Designing a nanobody against a TnsA endonuclease C-terminal domain protein

A tyrosine stood at the end of one helix of the target, just before a short acidic loop, with a ring suited to packing and a hydroxyl suited to hydrogen bonding. The target was a TnsA endonuclease C-terminal domain-containing protein from Gammaproteobacteria, and the binder was a nanobody with three binding loops, CDR1, CDR2 and CDR3.

Target sequence: MKYWEEKEIPWAIITEKDFSKTVFLNIQWLYPAQSEELDQSALQNYFNLFVHAFAKNPDELITEVAQGLNVSYDLEPGEALYWLRNLLARHYFLFDLRLHYRKVTASMLTLNGHDEDAGEVKHVSG

Starting nanobody: QVQLQESGGGLVQAGGSLRLSCAASERAFKHYRIGWFRQAPGREREFLAQITSFGGRTYYAESVKDRTTISRDNAKNTVYLEMNNLNADDTGIYFCAALSVNSRRHYLFASYWGQGTQVTVSS

A model of the two together, with the target as the first chain:
């Protein structure tokens, strides 16, 4: 009887599951982008574009900023987000992986890869 | 690297058709929009058509829209331009270009150009 009751740590299990689930979903979304062979000039062009767009829209969700760029440049649905995903996967922008990427605003990003080739990667322990 | 190679130019009779090819390196083909432009002697380059890499959507200059088709063959990393009902004003050098965004401009910018292929329309 006591052994069963002492094994129930709902807060730890719920917290670990919720935290792990969000981090897992973010990594699941980002990981495939890391293996793509991208043209560096195109990636840099989109990086510069997003830097300007995020500065103008600090309180907007990064996914909504991407959709705004689709409209502004007559891009296809999902096209700007494709490049944002690749920029995030390569750590040009950093965000807290415990927050789902669809809930991240531009002001929550840390700018990284602009100062060095790849930049220092902040890593949520995985 | 990004490389673009046009082919298919030459002499064409008025009223005829042309079909140009732009062979693109894998990076150009996958990560840039491919556009076609032309330049008549003494004139600036003129946009004709573009095709996106993401969904293959097409866009045309209004002046040639009714007689021009752009398409892509993903197996060959090649973009094609077909133009019908040619006339002397269609004479010029035809270029493909790799287009990308630019934060300082309100439209796509040609980051890379092919060498061009001459098209001459005779009477």
């Amino acid at each position: 009887m006591k052994y069963w009751e002492e094994k129930e740590i709902p807060w730890a299990i719920i917290t670990e599951k919720d935290f792990s689930k969000t981090v897992f979903l973010n990594i699941q979304w980002l990981y495939p982008a890391q293996s793509e062979e991208l043209d560096q000039s195109a990636l840099q062009n989109y990086f510069n574009l997003f830097v300007h767009a995020f500065a103008k829209n600090p309180d907007e969700l990064i996914t909504e900023v991407a959709q705004g760029l689709n409209v502004s440049y007559d891009l296809e649905p999902g096209e700007a987000l494709y490049w944002l995903r690749n920029l995030l996967a390569r750590h040009y922008f950093l965000f807290d992986l415990r927050l789902h990427y669809r809930k991240v605003t531009a002001s929550m990003l840390t700018l990284n890869g602009h100062d060095e080739d790849a930049g220092e990667v902040k890593h949520v322990s995985g | 690297q990004v490389q673009l190679q046009e082919s298919g130019g030459g002499l064409v009779q008025a009223g005829g058709s042309l079909r140009l090819s732009c062979a693109a390196s894998e990076r150009a083909f996958k990560h840039y929009r491919i556009g076609w432009f032309r330049q008549a002697p003494g004139r600036e380059r003129e946009f004709l058509a573009q095709i996106t890499s993401f969904g293959g959507r097409t866009y045309y200059a209004e002046s040639v829209k009714d007689r021009t088709t752009i398409s892509r063959d993903n197996a060959k990393n090649t973009v094609y331009l077909e133009m019908n009902n040619l006339n002397a004003d269609d004479t010029g050098i035809y270029f493909c270009a790799a287009l990308s965004v630019n934060s300082r401009r309100h439209y796509l910018f040609a980051s890379y150009w092919g060498q061009g292929t001459q098209v001459t329309v005779s009477s």

All structures and changes in binding came from computer prediction rather than laboratory measurement. Each design was made from the best one so far, called the parent sequence. Residues were numbered sequentially along each chain, not by an antibody scheme, and every replacement was in the binder.

Design 1. The first replacement was F to S at position 54, in CDR2. The starting nanobody could not be placed reliably on the target, so none of its residues had assignable contacts. When binding was assessed, the variant was predicted to bind less strongly than the parent sequence. Its placement was also uncertain, leaving the result unexplained.

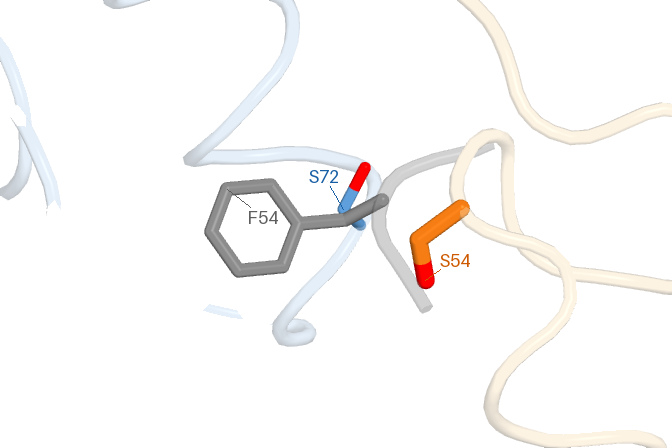
F to S at position 54 near target S72, with the old binder overlaid on the new pose, the old side chain gray, the new one orange and target residues blue. The close-ups each come from a single predicted structure, whose polar contacts are dashed; the description keeps to bonds found in a majority of the models.

Design 2. H to G at position 106 removed a CDR3 side chain whose partners were unknown. Evaluated against the target, the variant showed a predicted loss in affinity. Glycine can loosen a loop, but no dependable complex emerged to support that explanation.

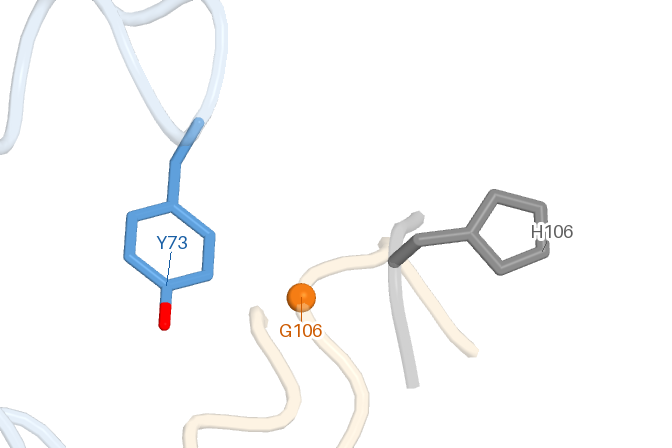
H to G at position 106 near target Y73, with the old binder overlaid on the new pose.

Design 3. F to D at position 54 exchanged the CDR2 ring for a negative charge. The prediction was that this left the binder holding the target less tightly, again in no definite orientation. Neither small polar residue tried here had improved on phenylalanine.

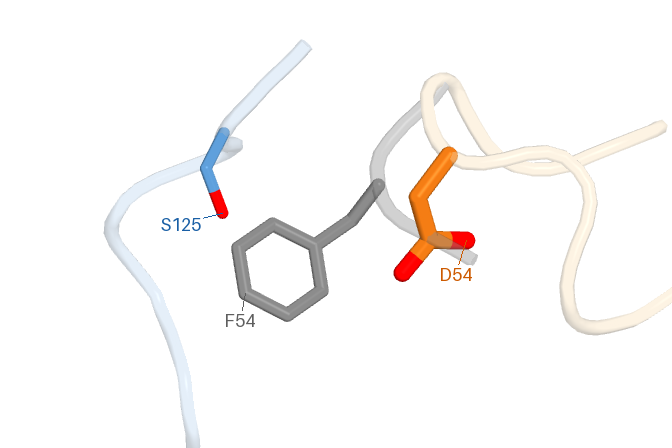
F to D at position 54 near target S125, with the binders superimposed.

Design 4. Three replacements made CDR2 and CDR3 more hydrophobic: R to M at position 57, V to L at position 101 and S to V at position 103. Modelled binding was weaker than for the parent sequence. No trustworthy contacts were available to show why.

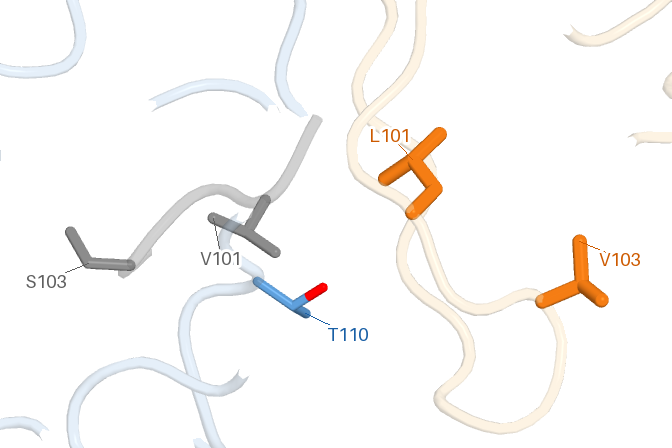
V to L at position 101 and S to V at position 103 near target T110, with the binders superimposed.

Design 5. This design combined Y to Q at position 32, in CDR1, with T to E at position 52 and G to S at position 55, in CDR2. The computed result was a loss in affinity. The complex remained ill defined, and the three effects could not be separated.

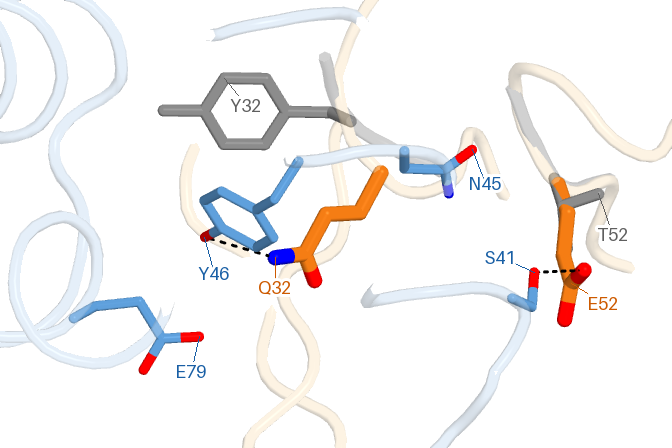
Y to Q at position 32 and T to E at position 52 near target S41, N45, Y46 and E79, with the binders superimposed.

Design 6. G to M at position 55 and G to L at position 56 added bulk to CDR2, while L to V at position 108 shortened a CDR3 side chain. Together they were expected to loosen binding. Once more, no settled pose offered a reason.

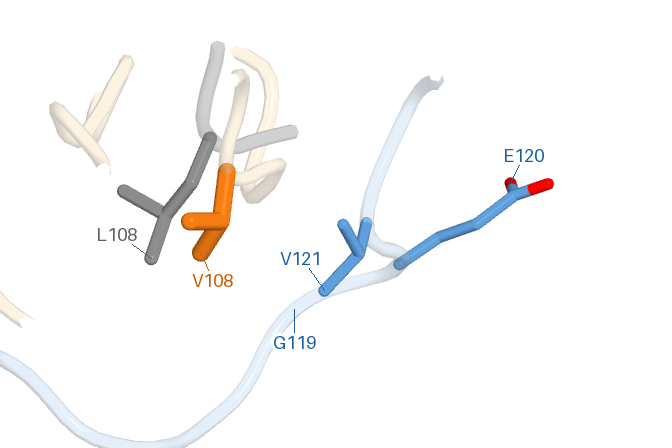
L to V at position 108 near target G119, E120 and V121, with the binders superimposed.

Design 7. S to P at position 103 constrained the CDR3 backbone where serine had no assigned contacts. The variant was predicted to bind about as strongly as the parent sequence and was not kept. It could nevertheless be placed on the target, with the proline against the helix residues N45 and N48.

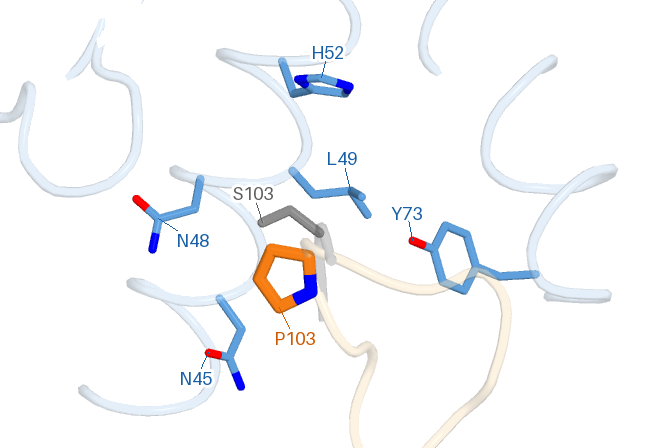
S to P at position 103, with target N45, N48, L49, H52 and Y73.

Design 8. H to Y at position 31 enlarged a CDR1 ring of undetermined role. Against the target, this gave a computed drop in affinity. The variant's position was too uncertain to suggest a cause.

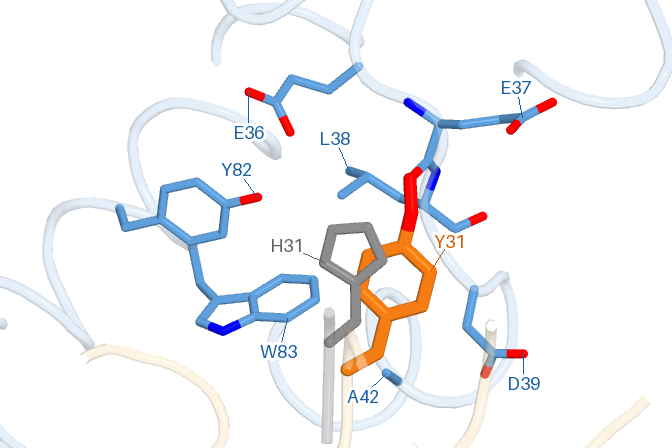
H to Y at position 31, with target E37, L38, Y82 and W83 among the residues shown.

Design 9. Y to T at position 32 traded the neighbouring ring for a short, branched side chain. This probably left the binder less tightly bound, according to the prediction, although no reliable contacts explained it. The starting nanobody was still the parent sequence.

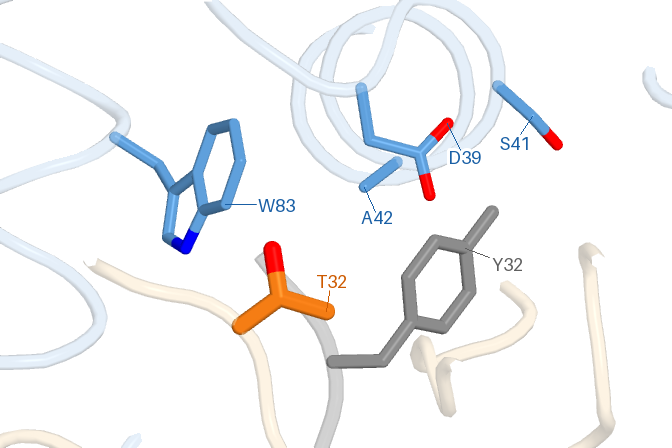
Y to T at position 32, with target D39, S41, A42 and W83.

Design 10. L to W at position 108 put a large aromatic group in CDR3, where leucine had no established partner. The variant was predicted to bind more strongly and became the parent sequence. W108 lay against target L75 and hydrogen-bonded to the backbone of target Y73. Tryptophan offers both a broad nonpolar face and a ring NH, a combination that may have helped seat the binder where the helix met the loop.

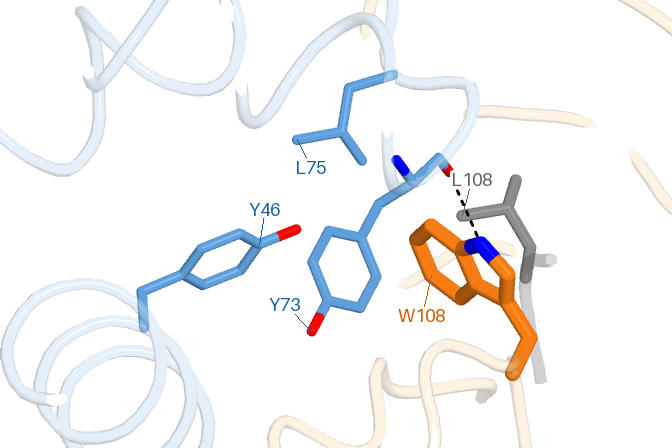
L to W at position 108, with target Y46, Y73 and L75.

Design 11. The replacements were R to I at position 27, R to K at position 33 and F to Y at position 109. In CDR1, R27 had rested on target L38 and D39, and R33 had hydrogen-bonded to the backbone of target D74; in CDR3, F109 had touched target H123. The computed outcome was a large loss in affinity. The binder no longer adopted a dependable pose. Removing a positive charge beside D39 or disturbing the bond to D74 could have contributed, but no replacement was tested alone.

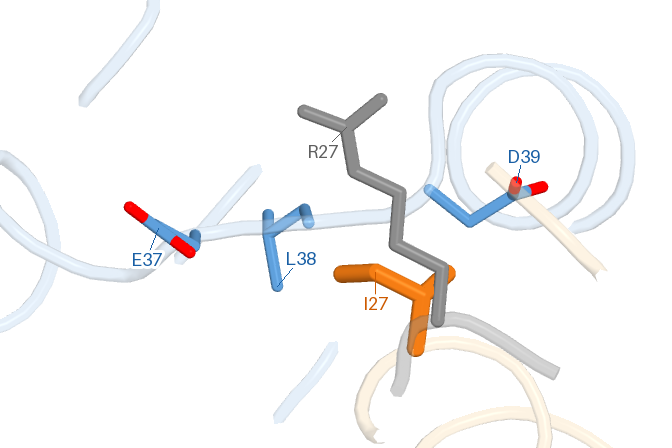
R to I at position 27, with target E37, L38 and D39.

Design 12. CDR3 received V to P at position 101, S to P at position 103 and R to S at position 105. V101 had contacted target Y46 and Y73, S103 had touched target L49 and bonded through its backbone to Y73, and R105 had lacked a steady partner. The changes were expected to tighten binding, and all three were carried forward. P101 kept valine's contacts and added target L49, while P103 lay against target N48 and L49. The backbones of binder N102 and S105 now hydrogen-bonded to Y73, although binder H106 lost its bond to that residue. Binder Y59 also gained a bond to the backbone of target D74. The prolines may have stiffened CDR3 in a shape that fitted the helices, but the credit belonged to the set.

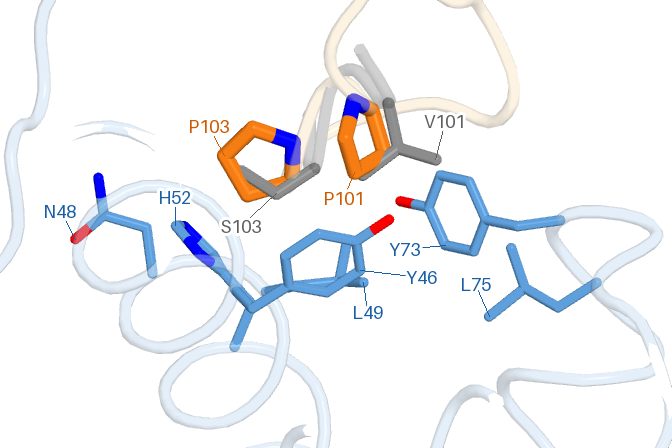
V to P at position 101 and S to P at position 103, with target Y46, N48, L49, H52, Y73 and L75.

Design 13. S to L at position 100 replaced a CDR3 serine that had touched and hydrogen-bonded to target N45. Assessed against the target, the variant was predicted to bind far more strongly, and it became the parent sequence. L100 packed against both A42 and N45 of the target helix. N45 also gained a hydrogen bond from the binder backbone at P101 and a contact with binder P103. Leucine probably covered the helix surface beside the small alanine better than serine had, while the new backbone bond compensated for the lost hydroxyl.

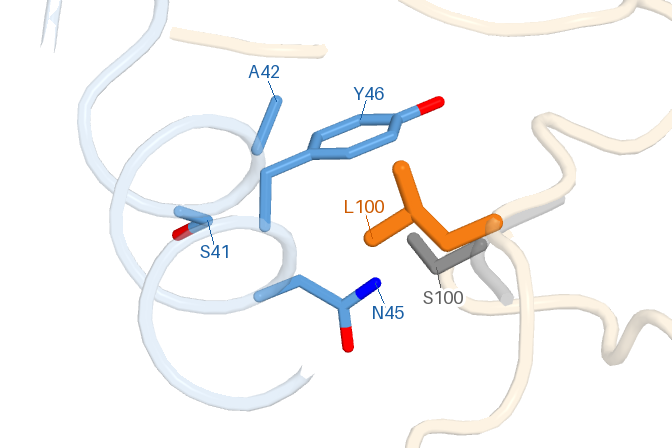
S to L at position 100, with target S41, A42, N45 and Y46.

Design 14. This design joined F to P at position 54, G to R at position 55 and Y to D at position 107. F54 had lain against target E76, E79 and Y82, whereas G55 had only grazed target E76, and Y107 target Y73. The variant showed a predicted gain in affinity and was adopted whole. P54 retained only the E76 contact, and D107 stayed marginal. R55 packed against E76, forming a salt bridge and a hydrogen bond from its own backbone. Binder R33 gained a bond to the backbone of target Y73 as W108 lost its own. Charge pairing with the acidic loop was a plausible reason for the gain, though R55 was not tested separately.

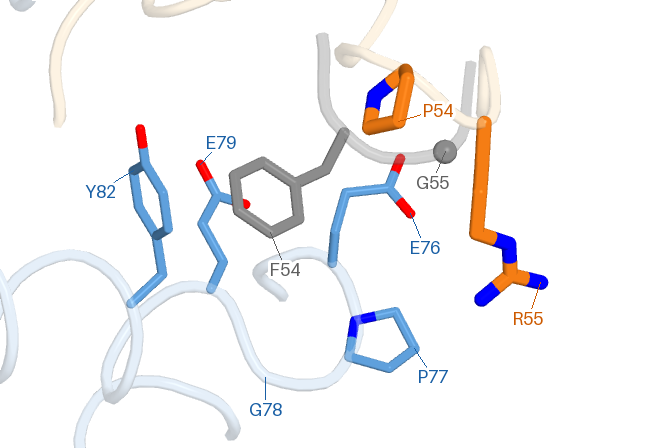
F to P at position 54 and G to R at position 55, with target E76, P77, G78, E79 and Y82.

Design 15. R to G at position 57 removed a CDR2 side chain that had formed a salt bridge with target D74 and hydrogen bonds to the target backbone at D74 and L75. In the prediction, this left the binder holding about as tightly, and the parent sequence was retained. G57 merely brushed target E76. The contacts did not explain why losing arginine cost so little.

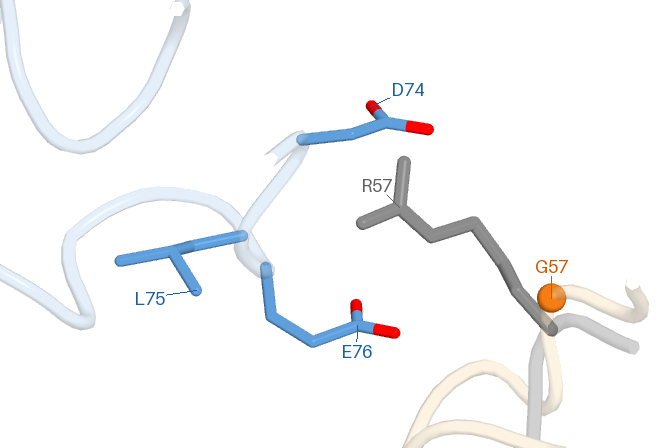
R to G at position 57, with target D74, L75 and E76.

Design 16. The replacements were R to L at position 27, L to V at position 100 and N to K at position 102. R27 had touched target D39, L100 had covered target A42 and N45, and the N102 backbone had bonded to target Y73. The variant was computed to bind less strongly than the parent sequence. L27 spread over target E37, L38 and D39, and K102 preserved the backbone bond, but V100 no longer reached A42. The shorter valine or the loss of positive charge beside acidic residues may have been responsible.

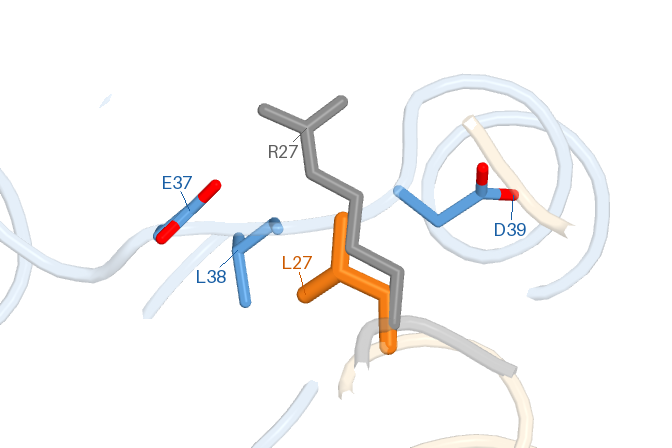
R to L at position 27, with target E37, L38 and D39.

Design 17. Y to T at position 112 removed a CDR3 tyrosine that had packed against and hydrogen-bonded to target S41. The variant showed essentially no change in predicted affinity and was set aside. T112 made no lasting contact, while binder H31 gained a bond to the backbone of target D39 and lost touch with target Y82. The S41 contact therefore seemed dispensable.

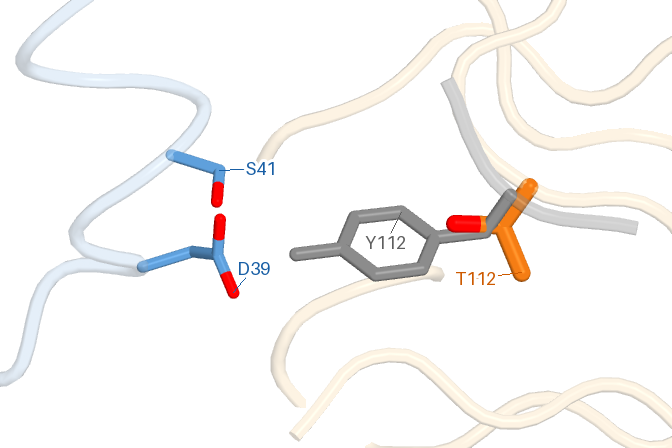
Y to T at position 112, with target D39 and S41.

Design 18. N to R at position 102 altered a CDR3 residue whose backbone had hydrogen-bonded to target Y73. Binding was expected to remain about as tight, so the parent sequence stood. R102 made the same bond, as lysine had, suggesting that the main chain mattered more here than the side chain.

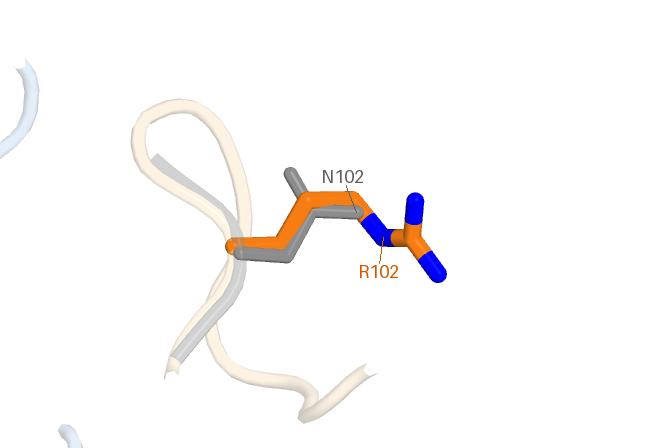
N to R at position 102, with no target residue near enough to be shown.

The best sequence overall was design 14, which was predicted to bind far more strongly than the starting nanobody, in a well-defined pose. Its accumulated replacements were P54, R55, L100, P101, P103, S105, D107 and W108.

Final nanobody: QVQLQESGGGLVQAGGSLRLSCAASERAFKHYRIGWFRQAPGREREFLAQITSPRGRTYYAESVKDRTTISRDNAKNTVYLEMNNLNADDTGIYFCAALLPNPRSHDWFASYWGQGTQVTVSS

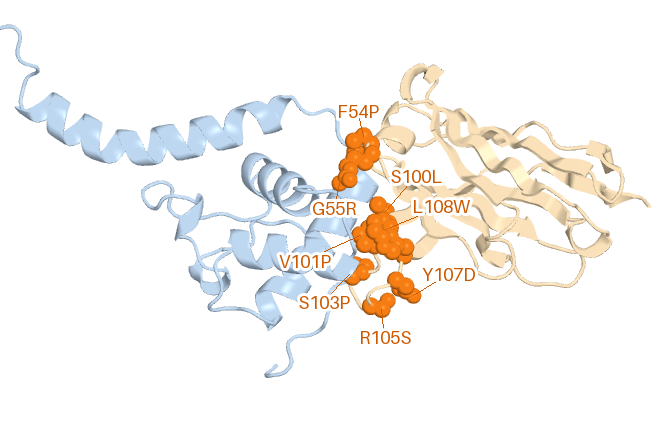
The final complex, with the target pale blue, the binder pale orange and side chains that differ from the start as orange spheres.

The predictions favored nonpolar CDR3 side chains against the target helices. The clearest evidence, from single replacements, supported leucine at binder position 100, over target A42 and N45, and tryptophan at 108, against target Y73 and L75. Prolines at 101 and 103, favored as part of a set, covered the surface around target L49, while the binder backbone at 102 and 105 bonded to Y73.

At the acidic loop from target D74 to E76, the favored binder offered positive charge and hydrogen bonds, notably from R33 and R55. Its H31 and Y32 covered the region around target L38 and D39. Binder positions 57, 102 and 112 each tolerated a very different side chain. The predictions argued against a short side chain at 100, and against the combinations that placed a hydrophobic residue at 27, especially the one that also replaced R33 and F109.